A tryptophan on a helix of bacterial phenolic acid decarboxylase subunit C marked the site for this three-helix minibinder. Binding effects were judged computationally, so every structure and outcome here is modelled rather than measured.

Target: MPIQVFPPIQAAQKGYFPEVVAVNAMYTHGIGVIVSTKSRLGGYGKAVAMRLLSTPHGMPYSKIVIIVDEFVDPFNLPQVMWALTTRVRPSKDVILIPWAPGMPLDPSSEPAGMHTKLIIDATTPVAPDVGRETELLDVPVKTDYWTNYLKNTVRNMGGR

Starting binder: SIYEEFIERFYLRVMALQKQLGRYLTLHELKDIQDEVLEEKGIPFSMKEKNEFLFAAYEFIRAQ

Computed backbone of the complex, before any changes:
């Protein structure tokens, strides 16, 4: 059973939020979770995170929840880090929930069985939320295959 | 090939919409066009394939 995909968390999120595209449980049975989702309105990623933390599994297990846009692959950690560095406004997109239930075997629990939960909303702002348009930062691209296909196809369109 | 047909349709829609709006499309807008054209062509891209094409297209279009 792949630890990065934890079916109960993924099924619960997708069933309640049809906009959720994928969920990565990060090799930790969902103590860390990355959720890729479309956003219907400003603050949607935060709602997704709060729902995850209220599920039967998310409540006792999940400590760190990262929400990314639907075009970010939550299993591609370089892309997730790119999203974190370019889409997170720490004053608005980081939520701490102290004194929450936690997983006792997590060595970072304080005390055993208690967590401060961390939500990081790394999604692009959607109305009525307001944010700067982010366009010109390098993106992680690992696909000469598609780049070559694009170049050749478009060249042939113009040359004919 | 079906992939060349997909790319041609995708590129033409992207260029037309960019001309209409007077700006480059966002990743969200490119994703929507990608999904539309894949659906029209009946091409079953995996999540990995969609992701790889999208970012390649994003950089390619802005390099034009």
């Amino acid at each position: 059973m792949p630890i990065q995909v934890f079916p109960p968390i993924q099924a619960a999120q997708k069933g309640y939020f049809p906009e959720v595209v994928a969920v990565n449980a990060m090799y930790t049975h969902g103590i860390g979770v990355i959720v890729s989702t479309k956003s219907r309105l400003g603050g949607y990623g935060k709602a997704v995170a709060m729902r995850l933390l209220s599920t039967p599994h998310g409540m006792p297990y999940s400590k760190i929840v990262i929400i990314v846009d639907e075009f970010v692959d939550p299993f591609n950690l370089p892309q997730v880090m790119w999203a974190l560095t370019t889409r997170v406004r720490p004053s608005k997109d980081v939520i701490l929930i102290p004194w929450a239930p936690g997983m006792p075997l997590d060595p970072s629990s304080e005390p055993a069985g208690m967590h401060t939960k961390l939500i990081i909303d790394a999604t692009t702002p959607v109305a009525p939320d307001v944010g700067r348009e982010t366009e010109l930062l390098d993106v992680p691209v690992k696909t000469d295959y598609w780049t070559n296909y694009l170049k050749n196809t478009v060249r042939n369109m113009g040359g004919r | 090939s079906i992939y060349e047909e997909f790319i041609e349709r995708f590129y033409l829609r992207v260029m037309a919409l960019q001309k209409q709006l007077g700006r480059y499309l966002t990743l969200h807008e490119l994703k929507d066009i990608q999904d539309e054209v894949l659906e029209e062509k009946g091409i079953p891209f995996s999540m990995k394939e969609k992701n790889e094409f999208l970012f390649a297209a994003y950089e390619f279009i802005r390099a034009q």

The binder's first and third helices met that tryptophan, W146, and its neighbors Y149, L150, V154 and M157, while its second and third met a loop bearing F71. Below, residues numbered up to 64 are the binder's unless stated otherwise, and higher numbers are the target's. The template is the best design so far, initially the starting binder.

The first step combined H28N and R62K. H28 had packed against target D69, F71 and T124 and hydrogen-bonded to E70, while R62 had no stable partner. The pair was predicted to be strongly deleterious, and no reliable pose emerged. Asparagine may have been too small to replace the ring against this loop.

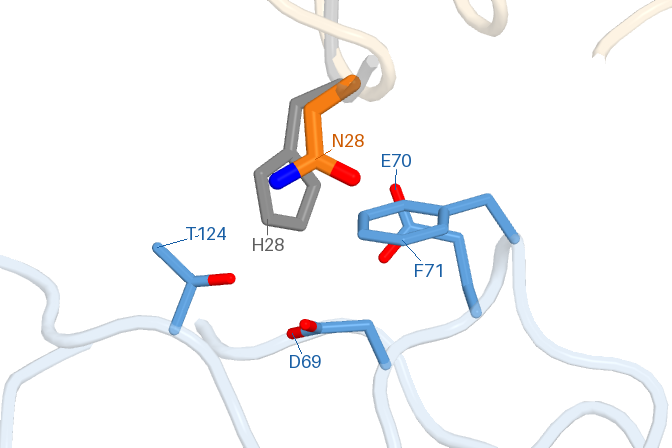
H28N overlaid on the template's pose near D69, E70, F71 and T124, with the old side chain gray, the new one orange and target residues blue. Dashes in these pictures mark polar contacts in a single prediction; the description keeps to bonds found in a majority of the models.

V14A and T26N changed a valine with no lasting target contact and a loop threonine that grazed E133. A large predicted benefit made this the new template. Neither new residue held a contact, but M47 gained target F75 and E52 gained V141. The effect was presumably indirect, perhaps through how the binder's helices settled together.

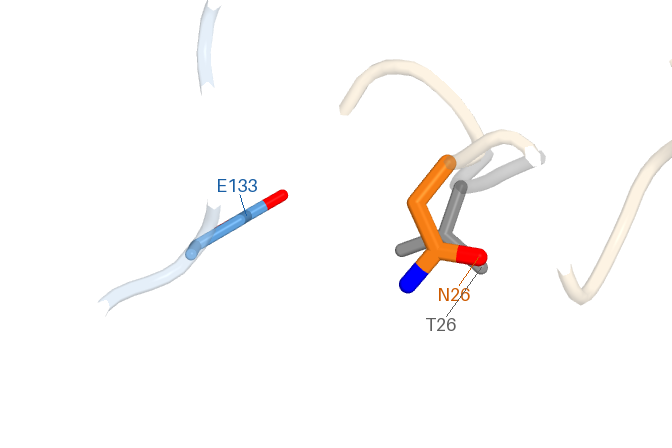
T26N beside target E133.

Next came F53W and F60I. F53 had rested on target W146 and L150, and F60 on L150, K151 and V154. The prediction was strongly deleterious. W53 kept only W146, and I60 traded V154 for T147. Both replacements were hydrophobic, suggesting that shape mattered as well.

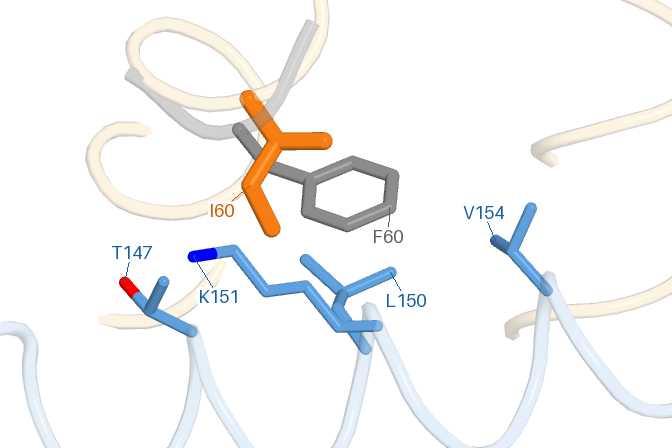
F60I with target T147, L150, K151 and V154.

Y3G removed a ring lying against target Y149, and A57E replaced an alanine that just reached L150. Together they were predicted to be highly deleterious. G3 only brushed Y149, E57 pressed on L150, and F45 lost W146. Lost aromatic packing or a charge against leucine could each have been responsible.

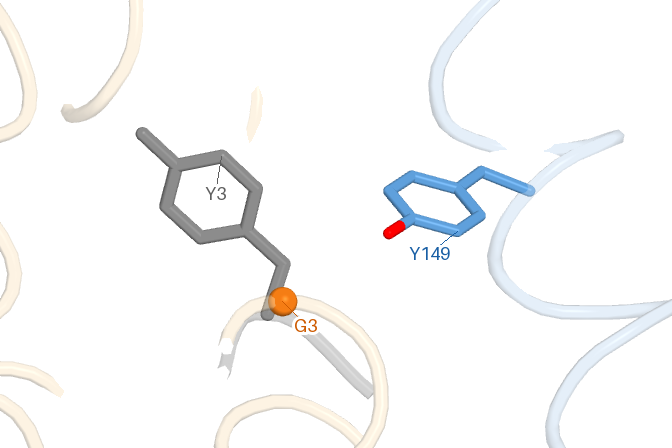
Y3G beside target Y149.

In E4G and F55S, the glutamate had touched target Y149, and the phenylalanine had sat among F71, W82, V139 and V141. This step was predicted to be severely deleterious and gave no dependable pose. Serine probably left that hydrophobic pocket unfilled, though glycine may also have weakened the first helix.

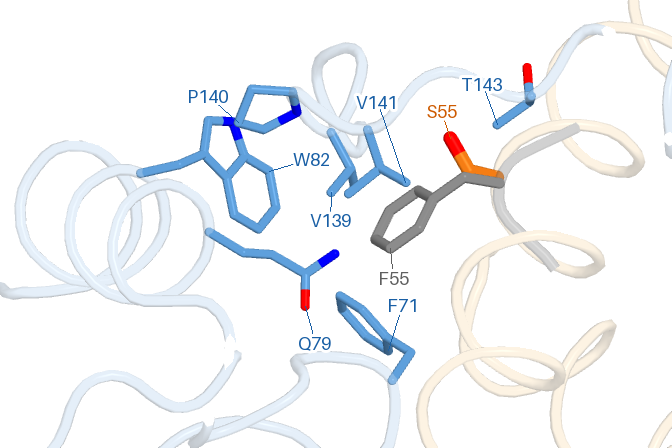
F55S among target F71, Q79, W82, V139 and V141.

E8N and Y58L followed. E8 had packed on target M157 and formed a salt bridge with R160, and Y58 had skimmed T134. The result was predicted to be neutral, so the template stayed. N8 kept M157 without the salt bridge, and L58 found L137. Either the bridge was worth little or the two mutations offset each other.

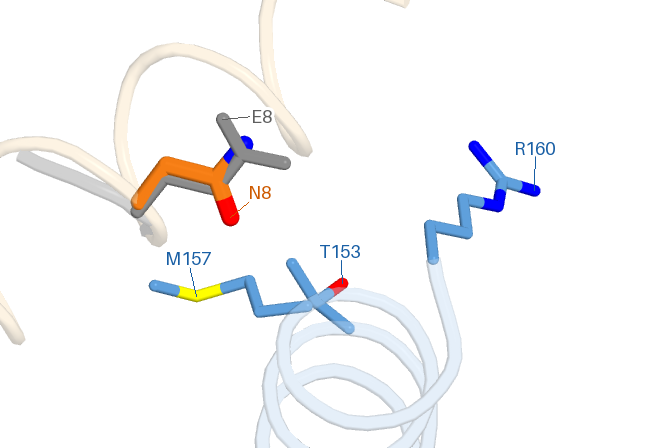
E8N with target T153, M157 and R160.

L12A and L54I altered leucines that had leaned on target M157 and F71, respectively. They were predicted to be beneficial and joined V14A and T26N in the template. A12 had no stable contact and I54 only grazed F71, yet L27 and F55 gained L136, and E49 gained W146. Giving up direct contacts may have let neighboring residues seat better.

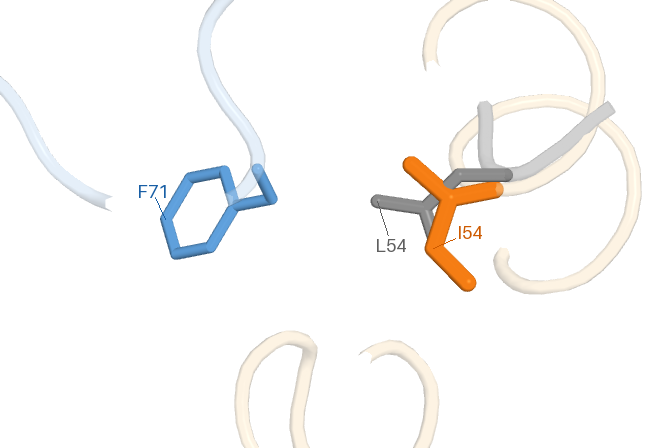
L54I beside target F71.

L27F and A56L enlarged two side chains, the first of which had touched target F71 and L136, and the second T143 and W146. The predicted effect was sharply deleterious, with no trustworthy pose. Crowding was a likely cause, particularly where alanine had fitted close against the tryptophan.

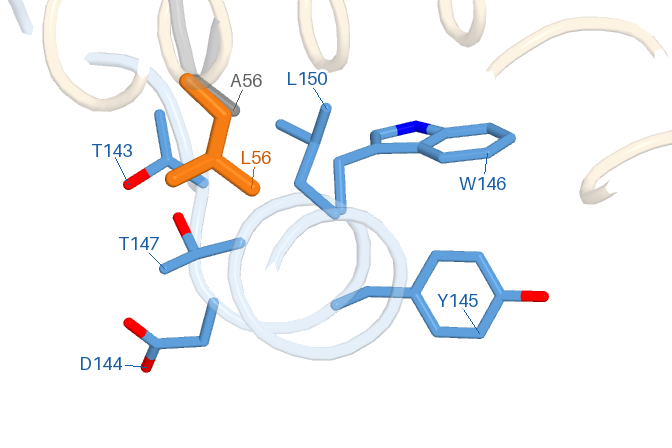
A56L overlaid on the template's pose near target T143, W146 and L150.

I7Y was paired with E8K. I7 had nestled among target W146, Y149, L150 and T153, with E8 on T153 and M157. This too was predicted to be strongly deleterious. K8 kept both partners, but Y7 lost L150, and Y3 and E4 came away from Y149. The bulkier ring may have levered the first helix outward, although the charge reversal could have contributed.

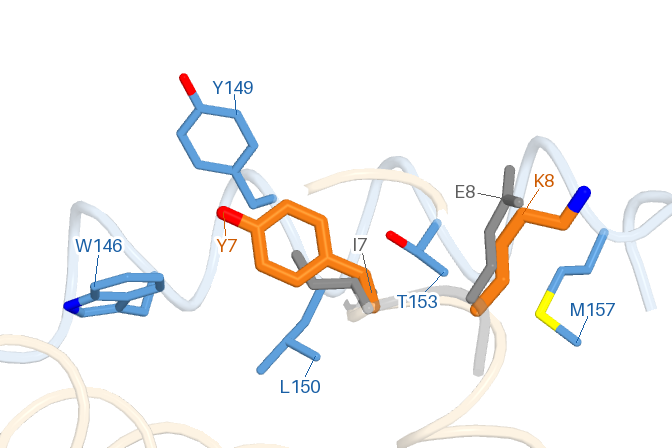
I7Y and E8K with target W146, Y149, L150, T153 and M157.

Another step made Y11F and M47Y, where Y11 had covered target V154 and M157, and M47 had touched D73. A large deleterious effect was predicted. F11 exchanged M157 for L150, while Y47 added target V21, P74 and a hydrogen bond to the V72 backbone. E4, L27 and K31 all lost contacts, so the local gains may have displaced the binder.

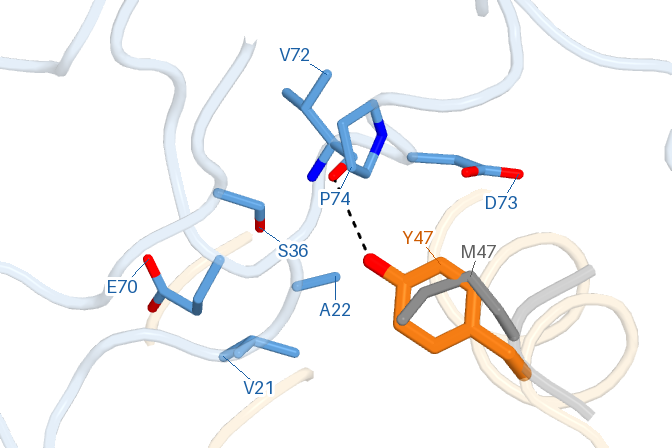
M47Y with target V21, V72, D73 and P74.

K48P and F53R replaced a lysine at the edge of target D73 and the ring on W146 and L150. The combination was predicted to be severely deleterious, and the binder could not be placed with confidence. Proline could have distorted the third helix, and arginine brought charge to a hydrophobic patch.

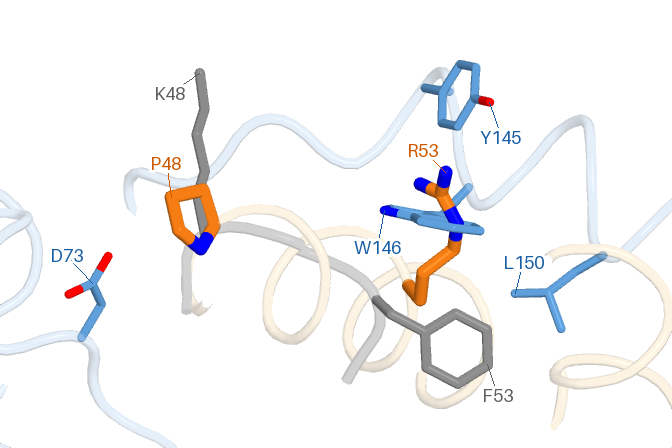
F53R and K48P overlaid on the template's pose near target D73, W146 and L150.

With Y11L and E52T, the contacts at stake were Y11's with target V154 and M157, and E52's with V141. The prediction was deleterious. T52 hydrogen-bonded to W146, while L11 touched only L150. Like phenylalanine before it, leucine missed M157, hinting that tyrosine's reach was useful.

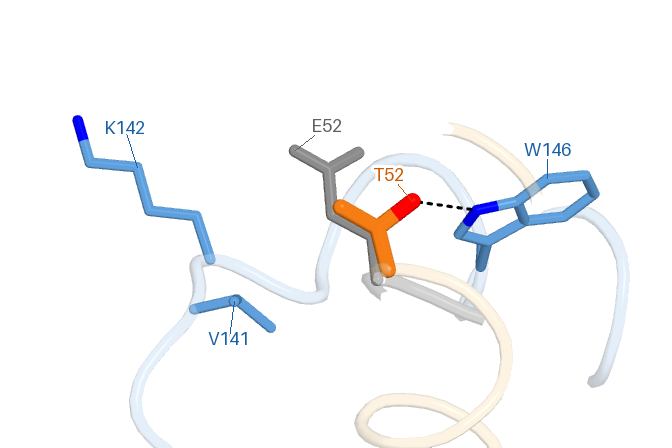
E52T with target V141, K142 and W146.

F53L and I54V shortened adjacent residues, one lying on target W146 and L150 and the other glancing off F71. They were predicted to be strongly deleterious. V54 still brushed F71, but L53 lost L150, and F55 lost L136. Leucine apparently could not span both of the ring's partners.

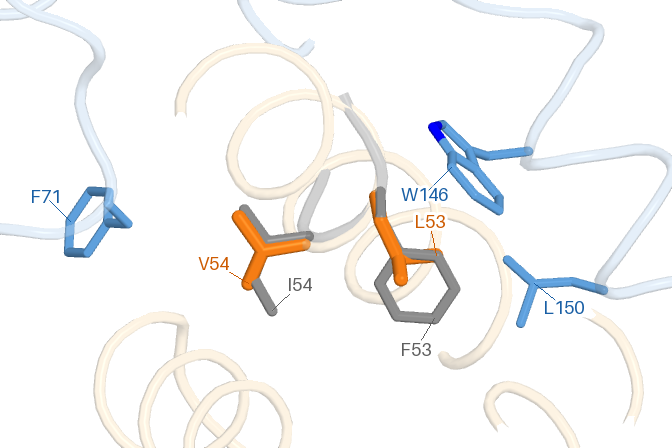
F53L and I54V with target F71, W146 and L150.

F53L was then combined with K19E, at a lysine with no stable target partner. This version was predicted to be deleterious, though less so than the previous pair. E19 made no lasting contact, and L53 again held W146 alone. The shared mutation was the likelier cause, without having been tested by itself.

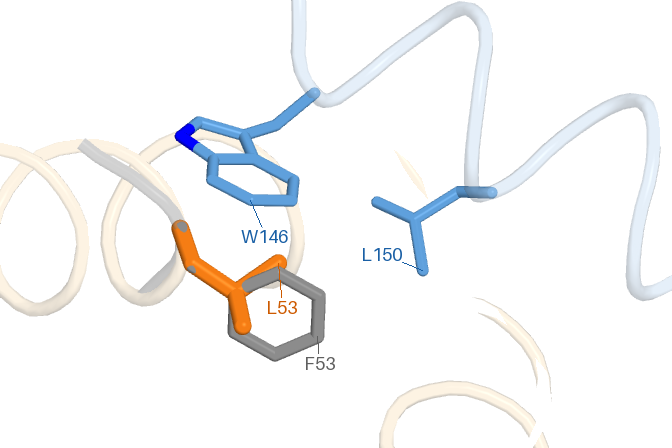
F53L with target W146 and L150.

I7L and F45L changed two residues on target W146, with I7 also touching Y149, L150 and T153. The predicted outcome was highly deleterious. Both leucines kept the same partners, while E4, L27 and K31 lost contacts. The contacts at the mutated positions did not explain the result.

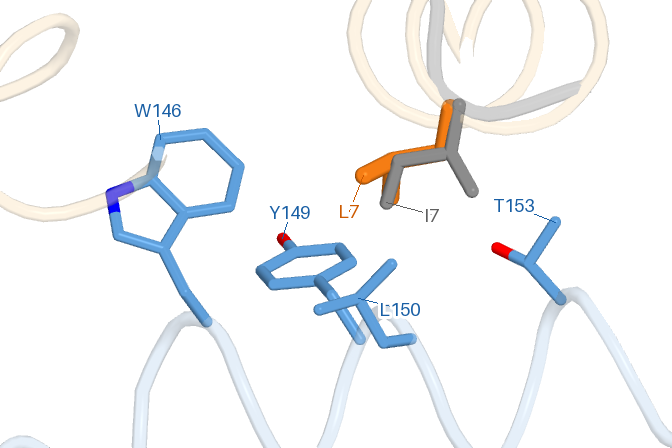
I7L with target W146, Y149, L150 and T153.

K41Y replaced a lysine with no steady target contact, and I54L restored leucine where isoleucine had grazed F71. The step was predicted to be deleterious. Y41 found no stable partner. L54 packed on F71 again, but F55 lost F71, L27 lost L136 and E49 lost W146. The last two contacts had arrived with L12A and L54I, which suggested that isoleucine helped position its neighbors.

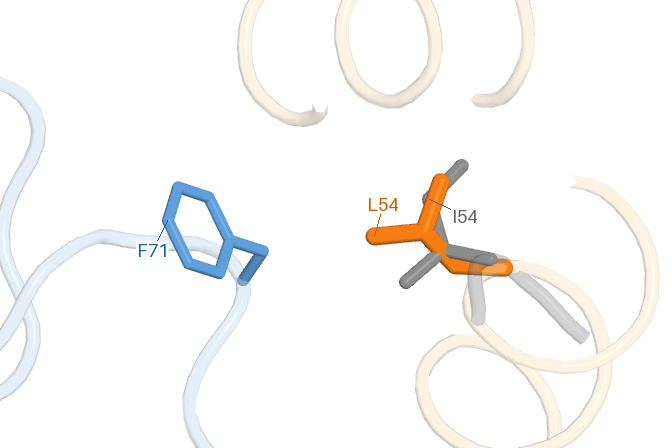
I54L beside target F71.

F53K and F60I removed the rings that had shared target L150, with F53 also on W146 and F60 on K151 and V154. A strongly deleterious effect was predicted. K53 retained only W146, and I60 again swapped V154 for T147. Neither seemed able to cover the helix as phenylalanine had.

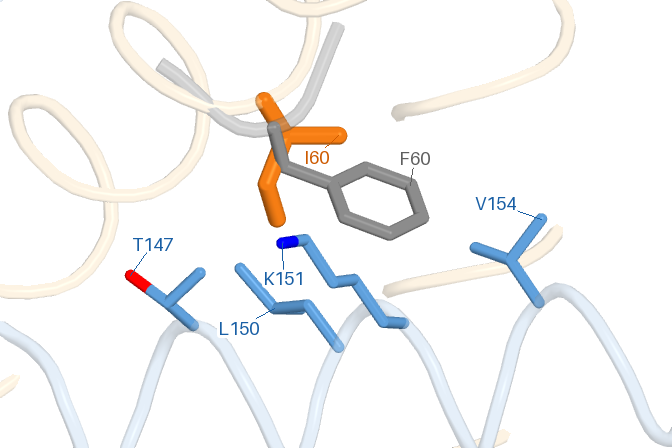
F60I with target T147, L150, K151 and V154.

The best design carried L12A, V14A, T26N and L54I. It had a confidently modelled interface and was predicted to bind much better than the starting binder.

Final binder: SIYEEFIERFYARAMALQKQLGRYLNLHELKDIQDEVLEEKGIPFSMKEKNEFIFAAYEFIRAQ

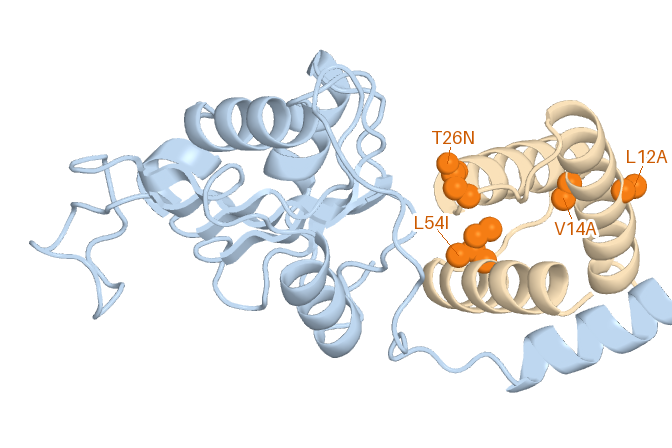
The final complex, with the target pale blue, the binder pale orange and side chains that differ from the start as orange spheres.

Because mutations came in pairs, single-position preferences remained inferences. Along the target helix from W146 to M157, the predictions favored closely fitted hydrophobic side chains: aromatic Y3, Y11, F45, F53 and F60, branched I7 and small A56. Every replacement of F53 that could be placed lost L150. Around target F71, they favored F55 in the pocket with W82, V139 and V141, flanked by L27 and I54, with H28 and N51 supplying hydrogen bonds to the loop. The predicted gains came from conservative or smaller residues outside the main contacts. The changes to avoid were added bulk at binder positions 7, 27 and 56, charge at 53 or 57, glycine or proline in the helices, and loss of the aromatic rings.